# Substitutions in an antibody Fv directed at an HMA domain-containing protein

Target, an HMA domain-containing protein (possibly a single domain of it): MEHIEIRIDGMSCGGCVASVTRALQAVDGVKTVSVTLDPPQARVDFDAADTDAAEIERAVEDAGYDVIR

Starting Fv (heavy chain H: and light chain L:, each numbered sequentially): VH: QVQLVESGGGVVRPGRSLRLSCAASGFSFSDFAMNWVRQAPGKGLEWVAYISYEEGEKYYRDSVKGRFTISRDDSKNTLYLQMNSLRTEDTAVYYCARGQQVYINDDEFITFMDVWGLGTTVTVSS VL: DIVMTQSPLSLSVTPGEPASISCRSSQSVVASNGINALDWYLQKPGHSPQLLIYLGSFRHSGVPDRFSGSGSGTEYTLKISRVEAEDVGVYYCMQSLQDPYTFGQGTKLEIK

Modelled complex:
């Protein structure tokens, strides 16, 4: 079980939290997701056998938000 | 800076009404849930009411249902608590608190209160 | 209603020593996706409450790393690795899994 914290730009509304959460929950191998507006980030636990940080970050970007590195 | 300032507290007799206000600044008020939490003298914290950022979904503790109404005016960045039919057990310091909503699924969310006001005192006595 | 029970209710600690506060819930406060709906607040003397730990284990911005939260299900713990004078106050746990949201009774921390 691995953990990543993804800082997210462009996530400024209450509905954005739900959108990012749904996008991350849909990734195979993701176990838990918590998304906050302040700080604007997602915290994700995942199984490294099924996914990786790059796939998870892409899911955020595909949902329409920028990942800050 | 992110700030919440309550007002409208006072001393009233049982059966009367008060309206509390909470002025918010330094953040996008309409994007956050809001709470009222109270603390009776010498006692612990007691959650009173919640209002969501979307659609204005509202929750109340049972002892205030039907008497208190939480509301918000996003154009004025202000949270309200209308308190009717006040009782001596409503005597407390009332805090407003900003809530972040954590989405779980379409039927479930959880919250935590990351910014608190200074409180306003309500005393209900005969 | 979910009842939150804290222990101890009062705690006297020598500066620099660790402290531990327990919070037990009458039923699980874990959301359907495994997230802990459990937070810790500190109310310093004469002040409003402030958030310390959210969702069981995450430190709020500005909270020193000597504070940590752990636990799951019905049992949660707040630990302070080295107590400082500024840590004096009353600590509350709170669940937000279901309304009404409920606090523990509070744990008063004092310096010995």
């Amino acid at each position: 079980m691995e953990h990543i914290e993804i800082r997210i730009d462009g996530m400024s509304c209450g509905g954005c939290v739900a959108s990012v959460t749904r996008a991350l929950q849909a990734v195979d191998g993701v176990k838990t997701v918590s998304v906050t507006l302040d700080p604007p980030q997602a915290r994700v636990d995942f199984d490294a056998a099924d996914t990786d940080a790059a796939e998870i970050e892409r899911a955020v970007e595909d949902a329409g938000y920028d990942v800050i590195r | 800076q992110v700030q919440l300032v309550e007002s409208g507290g006072g001393v009233v007799r049982p059966g009367r009404s008060l309206r509390l206000s909470c002025a918010a600044s330094g953040f996008s008020f309409s994007d956050f849930a809001m709470n009222w939490v109270r603390q009776a003298p010498g006692k612990g914290l007691e959650w009173v009411a919640y209002i969501s950022y979307e659609e204005g979904e509202k929750y109340y503790r049972d002892s205030v249902k039907g008497r208190f109404t939480i509301s918000r005016d996003d154009s004025k960045n202000t949270l309200y608590l209308q308190m009717n039919s006040l009782r001596t057990e409503d005597t407390a310091v009332y805090y407003c608190a900003r809530g972040q909503q954590v989405y779980i699924n379409d039927d479930e969310f959880i919250t935590f209160m990351d910014v608190w006001g200074l409180g306003t005192t309500v005393t209900v006595s005969s | 209603d979910i009842v939150m029970t804290q222990s101890p209710l009062s705690l006297s600690v020598t500066p620099g020593e660790p402290a531990s506060i327990s919070c037990r819930s009458s039923q699980s406060v874990v959301a359907s996706n495994g997230i802990n709906a459990l937070d810790w607040y500190l109310q310093k003397p004469g002040h409003s409450p402030q958030l310390l730990i959210y969702l069981g284990s995450f430190r709020h911005s500005g909270v020193p790393d000597r504070f940590s939260g752990s636990g799951s299900g019905t049992e949660y713990t707040l630990k302070i690795s080295r107590v400082e004078a500024e840590d004096v106050g009353v600590y509350y746990c709170m669940q937000s899994l279901q309304d009404p949201y409920t606090f523990g009774q509070g744990t008063k921390l004092e310096i010995k």

All structures and effects on binding described here were computed, and none was measured.

## H:Q100M

The H:Q100M mutant was predicted to bind far more weakly than the starting Fv, which remained the baseline. In CDR-H3, H:Q100 had hydrogen-bonded to the backbone of target L37 and D38 while resting against D38. The mutant could not be placed reliably on the target. Methionine is similar in size to glutamine but has no amide, so the loss of those hydrogen bonds was the likely cause.

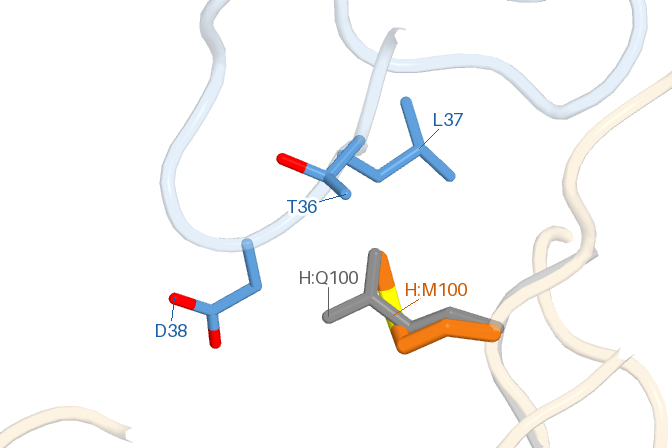
H:Q100M is overlaid on the baseline pose, with the old side chain gray, the new one orange and target T36, L37 and D38 blue. Only one of the repeated predictions is pictured each time, with dashes for its possible hydrogen bonds; the text goes by what most predictions agree on, which may be fewer bonds.

## H:Q100L and L:F58Q

Combining H:Q100L with L:F58Q was strongly disfavored by the calculation, and neither change was kept. No dependable binding mode emerged. Leucine could not supply the side-chain hydrogen bonds of H:Q100, and glutamine removed the CDR-L2 ring that had lain against target R43. Either loss could have contributed.

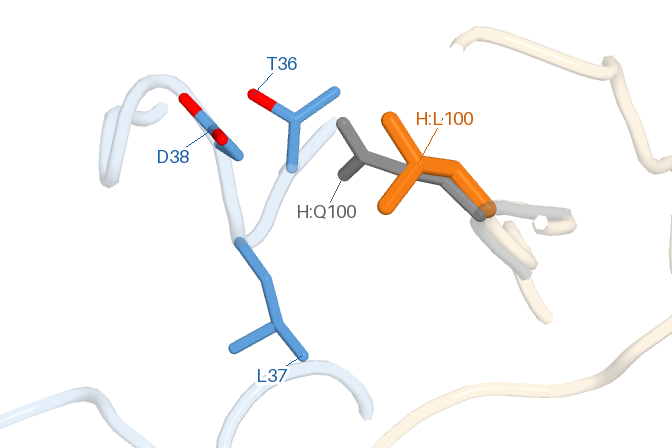
H:Q100L is superimposed on the baseline pose beside target T36, L37 and D38.

## H:F112K and L:L55N

With H:F112K and L:L55N, the modelled interface deteriorated sharply, and the baseline stood. H:F112 in CDR-H3 had packed against target T36, while L:L55 in CDR-L2 had only grazed target S34. The mutant's position was uncertain, but placing a charge and an amide where two hydrophobic groups had covered this target strand may have made burial costly.

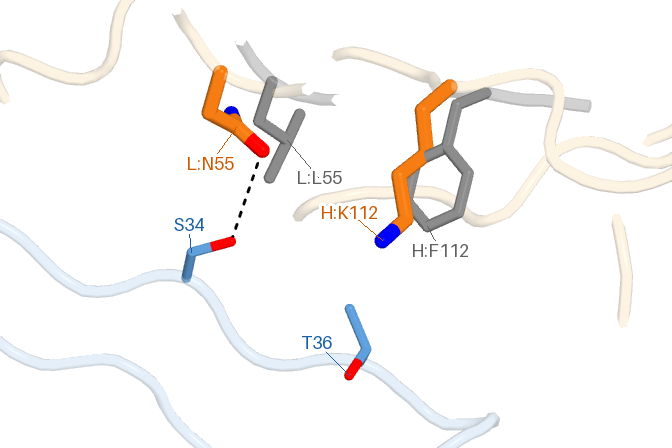
H:F112K and L:L55N are shown with target S34 and T36.

## H:Q100R and H:V102L

The CDR-H3 changes H:Q100R and H:V102L were together predicted to be very harmful and were discarded. H:Q100 had bonded to the target backbone and H:V102 had sat against target S34, but no trustworthy contacts could be assigned to their replacements. Both new side chains were larger, so crowding may have compounded the loss of the glutamine amide.

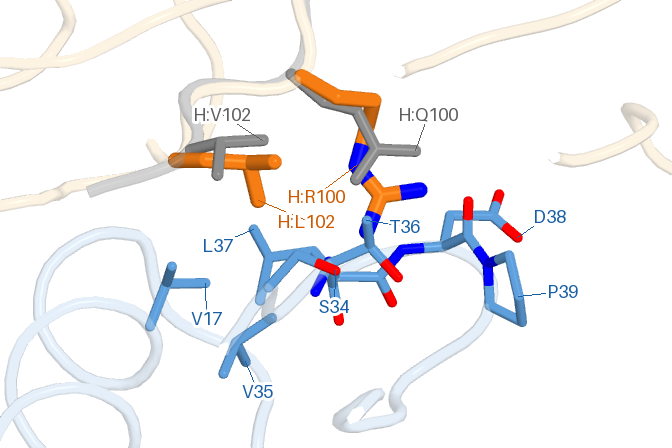
H:Q100R and H:V102L are overlaid on the baseline pose near target V17 and S34 through P39.

## L:F58Y

The L:F58Y mutant was predicted to bind more tightly and became the baseline. Tyrosine lay against target R43, as phenylalanine had, so the contacts alone did not explain the gain. An aromatic face suits the flat guanidinium group of arginine, and the added hydroxyl may have better matched the polar surroundings while preserving that pairing.

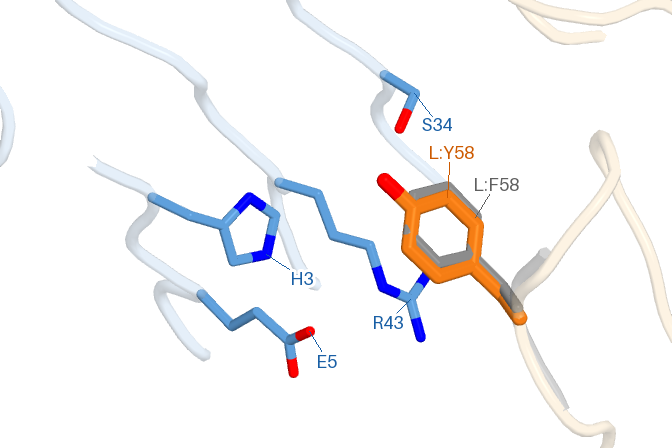
L:F58Y is shown with target H3, E5, S34 and R43.

## H:Q101E and L:I35L

The modelled interface improved with H:Q101E and L:I35L, and both were carried forward. In the baseline, L:I35 of CDR-L1 had made only glancing contact with target T32, V33 and S34, whereas leucine settled against S34. Position H:101 in CDR-H3 remained at the fringe of target V17 and V35. Elsewhere, L:Y54 lost its packing against target R43 but kept its hydrogen bond. A better fit of leucine to the strand was plausible, although the effects of the two changes were not separated.

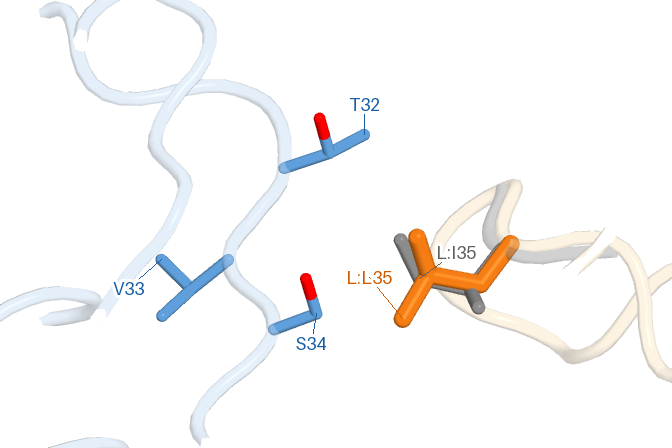
L:I35L is shown beside target T32, V33 and S34.

## L:H60N

The L:H60N mutant was predicted to bind more weakly and was not retained. Neither histidine nor asparagine at this CDR-L2 position made a persistent contact with the target, so the contacts offered no explanation. An indirect effect on neighboring binder residues was possible.

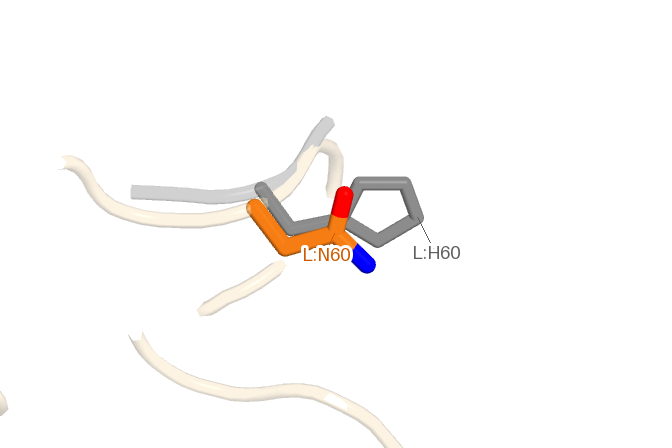
L:H60N is shown with no target residue near enough to be drawn.

## H:V102I and L:Y54W

The calculation strongly disfavored H:V102I with L:Y54W, leaving the baseline unchanged. H:V102 had rested against target S34, and the framework residue L:Y54 had hydrogen-bonded to target R43. The mutant had no well-defined placement. Tryptophan lacks the hydroxyl that can accept a hydrogen bond from arginine, and both changes added bulk, either of which might have disturbed the fit.

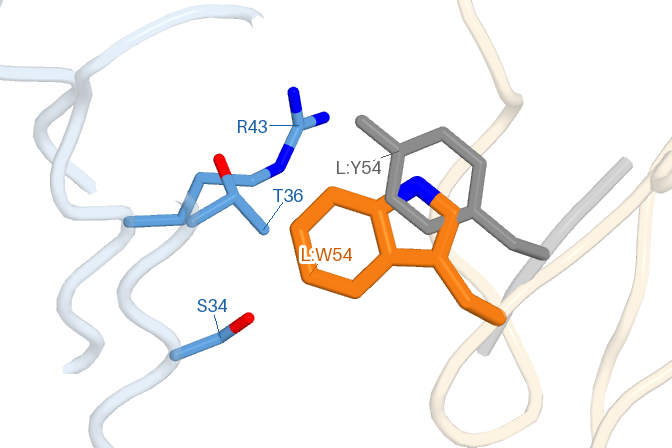
L:Y54W is shown with target S34, T36 and R43.

## H:D31G and L:S96G

The mutant carrying H:D31G and L:S96G was favored by the calculation and became the baseline. In CDR-H1, H:D31 had leaned against target C13 and hydrogen-bonded to the backbone of G14. Glycine gave up the C13 contact and bonded to G14 through its own backbone, while H:Y53 in CDR-H2 gained a hydrogen bond to the backbone of target G15.

Removing the side chain may have let the heavy chain sit closer to this glycine-rich start of the target helix. L:96 in CDR-L3 had no lasting target contact before or after, but an indirect contribution from it could not be excluded.

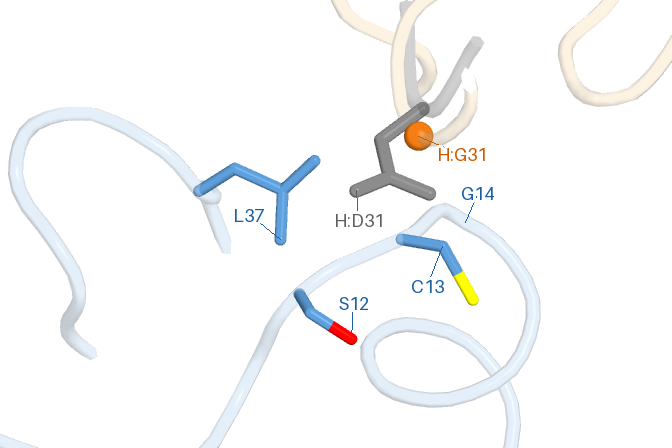
H:D31G is shown with target S12, C13, G14 and L37.

## H:Y103R and L:Y58N

Together, H:Y103R and L:Y58N were predicted to weaken binding greatly and were dropped. H:Y103 in CDR-H3 had lain along target helix residues A18, T21 and R22 and hydrogen-bonded to R22, while L:Y58 had covered target R43. No reliable complex was obtained. Each change removed a ring from beside a target arginine, and H:R103 may also have been repelled by R22.

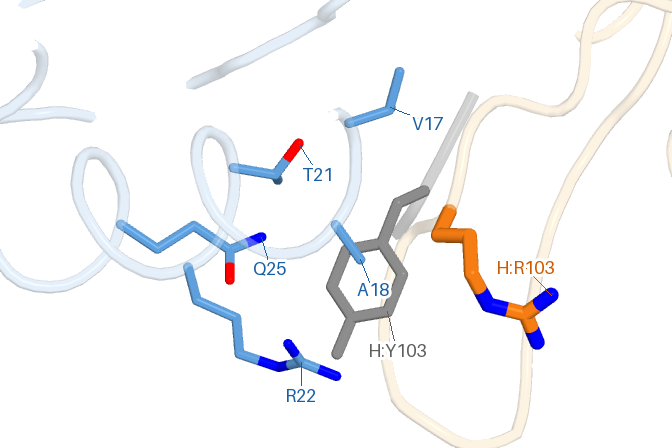
H:Y103R is superimposed on the baseline pose with target V17, A18, T21, R22 and Q25.

## H:S28H and L:Y54Q

The modelled interface deteriorated greatly with H:S28H and L:Y54Q, and neither was adopted. In CDR-H1, histidine made fuller contact with target S12 than serine had. Glutamine at L:54, however, only brushed target T36 and R43 and lacked the tyrosine's hydrogen bond to R43, perhaps because its reach was shorter.

Elsewhere, H:F32 gained packing against target D38 and H:Y53 against target C13, while H:Y103 lost its packing against target R22. The added contacts apparently did not offset the losses at the two arginines.

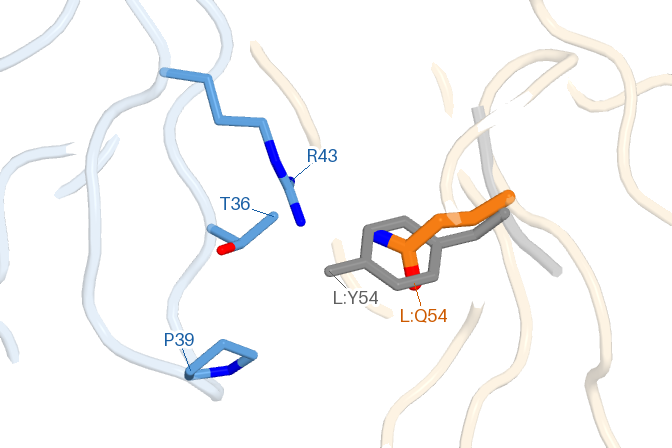
L:Y54Q is shown near target T36, P39 and R43.

## H:F112Y and L:L55F

The H:F112Y and L:L55F mutant was predicted to bind much more weakly, so the baseline was kept. H:F112 had been seated against target T36, with L:L55 at the edge of target S34, and the mutant's binding mode was unresolved. Both replacements were larger, which suggested limited room over this strand. Burying the new hydroxyl may also have been unfavorable.

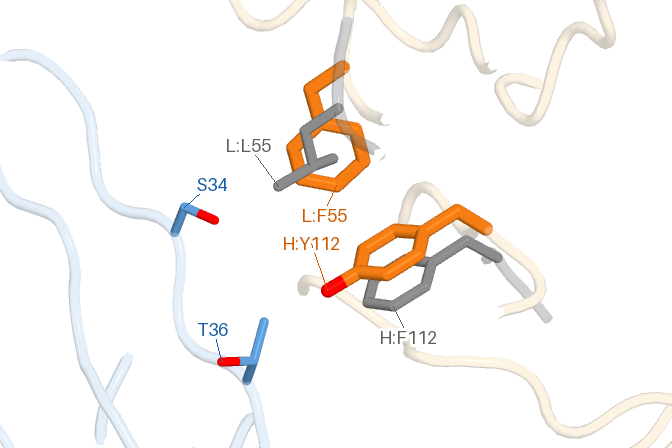
H:F112Y and L:L55F are shown beside target S34 and T36.

## L:Y58I

L:Y58I alone was strongly disfavored by the calculation and was not kept. Isoleucine still made contact with target R43, but the hydrogen bond from L:Y54 to R43 disappeared. Because both phenylalanine and tyrosine had been compatible with that bond, a flat ring at L:58 probably helped orient the arginine in a way that a branched aliphatic group could not.

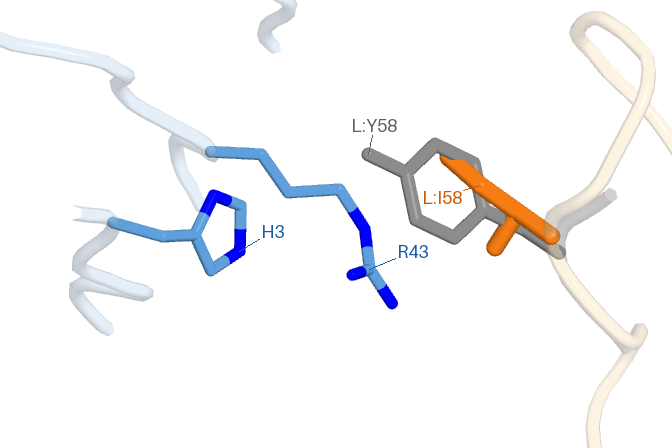
L:Y58I is shown with target H3 and R43.

## H:F32L and L:Y58N

Pairing H:F32L with L:Y58N was predicted to be very harmful, and the baseline stood. H:F32 in CDR-H1 had made hydrophobic contact with target L37, and L:Y58 had lain against target R43. The mutant could not be positioned with confidence. The result was consistent with a preference for a ring at L:58, but left the separate effect of the smaller leucine at H:32 unknown.

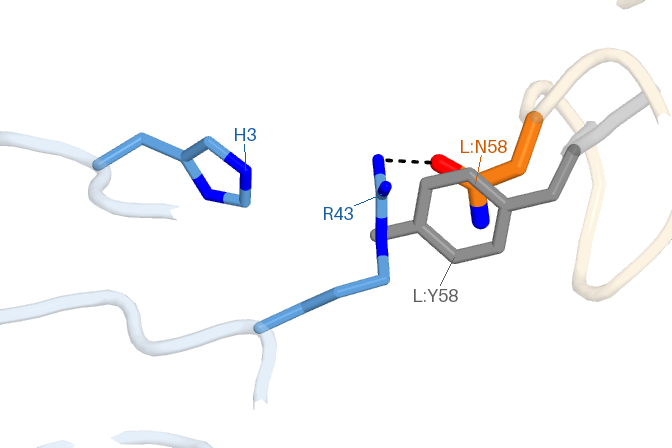
L:Y58N is shown near target H3 and R43.

## H:Q100K and L:N33F

With H:Q100K and L:N33F, the Fv was predicted to bind far more weakly, and both changes were discarded. Each original amide had hydrogen-bonded to the target backbone, H:Q100 at L37 and D38, and L:N33 of CDR-L1 at V33. The new contacts were too uncertain to interpret. Phenylalanine cannot form such a bond and lysine differs from glutamine in charge and geometry, so both attachments may have been lost.

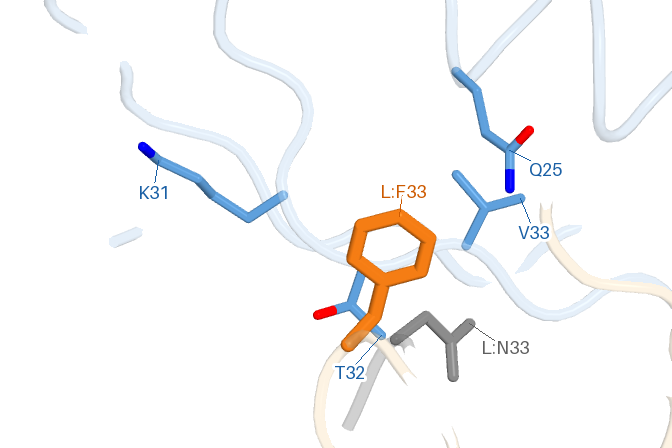
L:N33F is overlaid on the baseline pose with target Q25, K31, T32 and V33.

## H:I104M and L:L55I

H:I104M with L:L55I caused the modelled interface to deteriorate sharply, and the pair was not retained. Local contacts did not account for this: H:104 in CDR-H3 kept its backbone hydrogen bond to target Q25, and L:55 stayed in marginal contact with target S34.

Elsewhere, H:Y103 lost both its hydrogen bond and its packing with target R22 and gained contacts with G14 and V17. H:Y53 gained contact with target C13, and L:L35 lost its packing against target T32. A shift of H:Y103 along the helix may have underlain the penalty, although it could not be traced to either change.

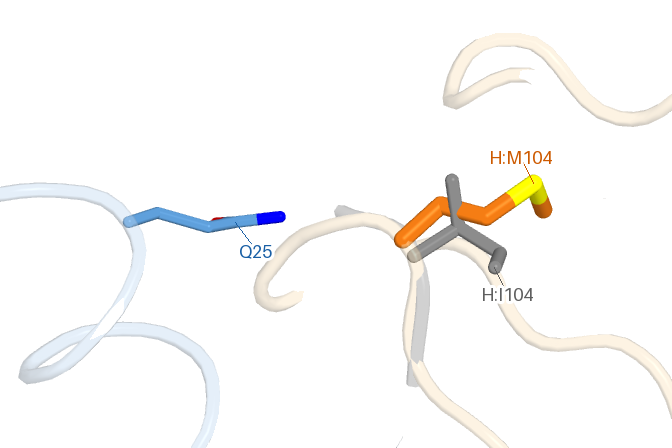
H:I104M is shown with target Q25.

## Final design and predicted preferences

The best design carried H:D31G, H:Q101E, L:I35L, L:F58Y and L:S96G. It was predicted to bind much more tightly than the starting Fv, and its interface was modelled with confidence.

Final Fv: VH: QVQLVESGGGVVRPGRSLRLSCAASGFSFSGFAMNWVRQAPGKGLEWVAYISYEEGEKYYRDSVKGRFTISRDDSKNTLYLQMNSLRTEDTAVYYCARGQEVYINDDEFITFMDVWGLGTTVTVSS VL: DIVMTQSPLSLSVTPGEPASISCRSSQSVVASNGLNALDWYLQKPGHSPQLLIYLGSYRHSGVPDRFSGSGSGTEYTLKISRVEAEDVGVYYCMQGLQDPYTFGQGTKLEIK

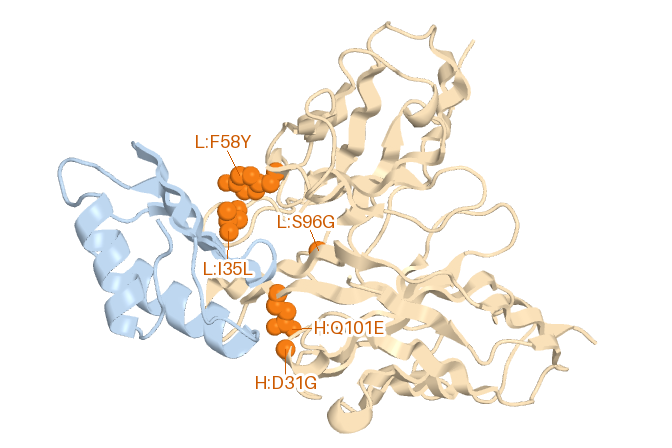
The final complex is shown with the target pale blue, the binder pale orange and the side chains that differ from the start as orange spheres.

The predictions favored preserving the CDR-H3 contacts. The clearest preference was for glutamine at H:100, whose amide bound the backbone of target L37 and D38. The favored designs also kept valine at H:102 against target S34, phenylalanine at H:112 against T36 and tyrosine at H:103 along the helix at R22, although these were changed only in pairs. The salt bridges from H:R98 to target D38 and from H:D106 to target R22 persisted, but those positions were never varied.

At target R43, the calculation favored an aromatic ring at L:58, with tyrosine ahead of phenylalanine, alongside the hydrogen bond from L:Y54. On the evidence of paired changes, it also favored glycine at H:31 beside target G14, phenylalanine at H:32 against L37, asparagine at L:33 for the V33 backbone, and leucine at L:35 over T32 and S34.

The predictions argued against replacing the amides that bound the target backbone, removing the rings beside target R22 and R43, and adding bulk or charge at H:102, H:112 or L:55 over target S34 and T36. Even conservative pairs of changes near this strand were strongly disfavored, suggesting that side-chain shape mattered there as well as chemical class.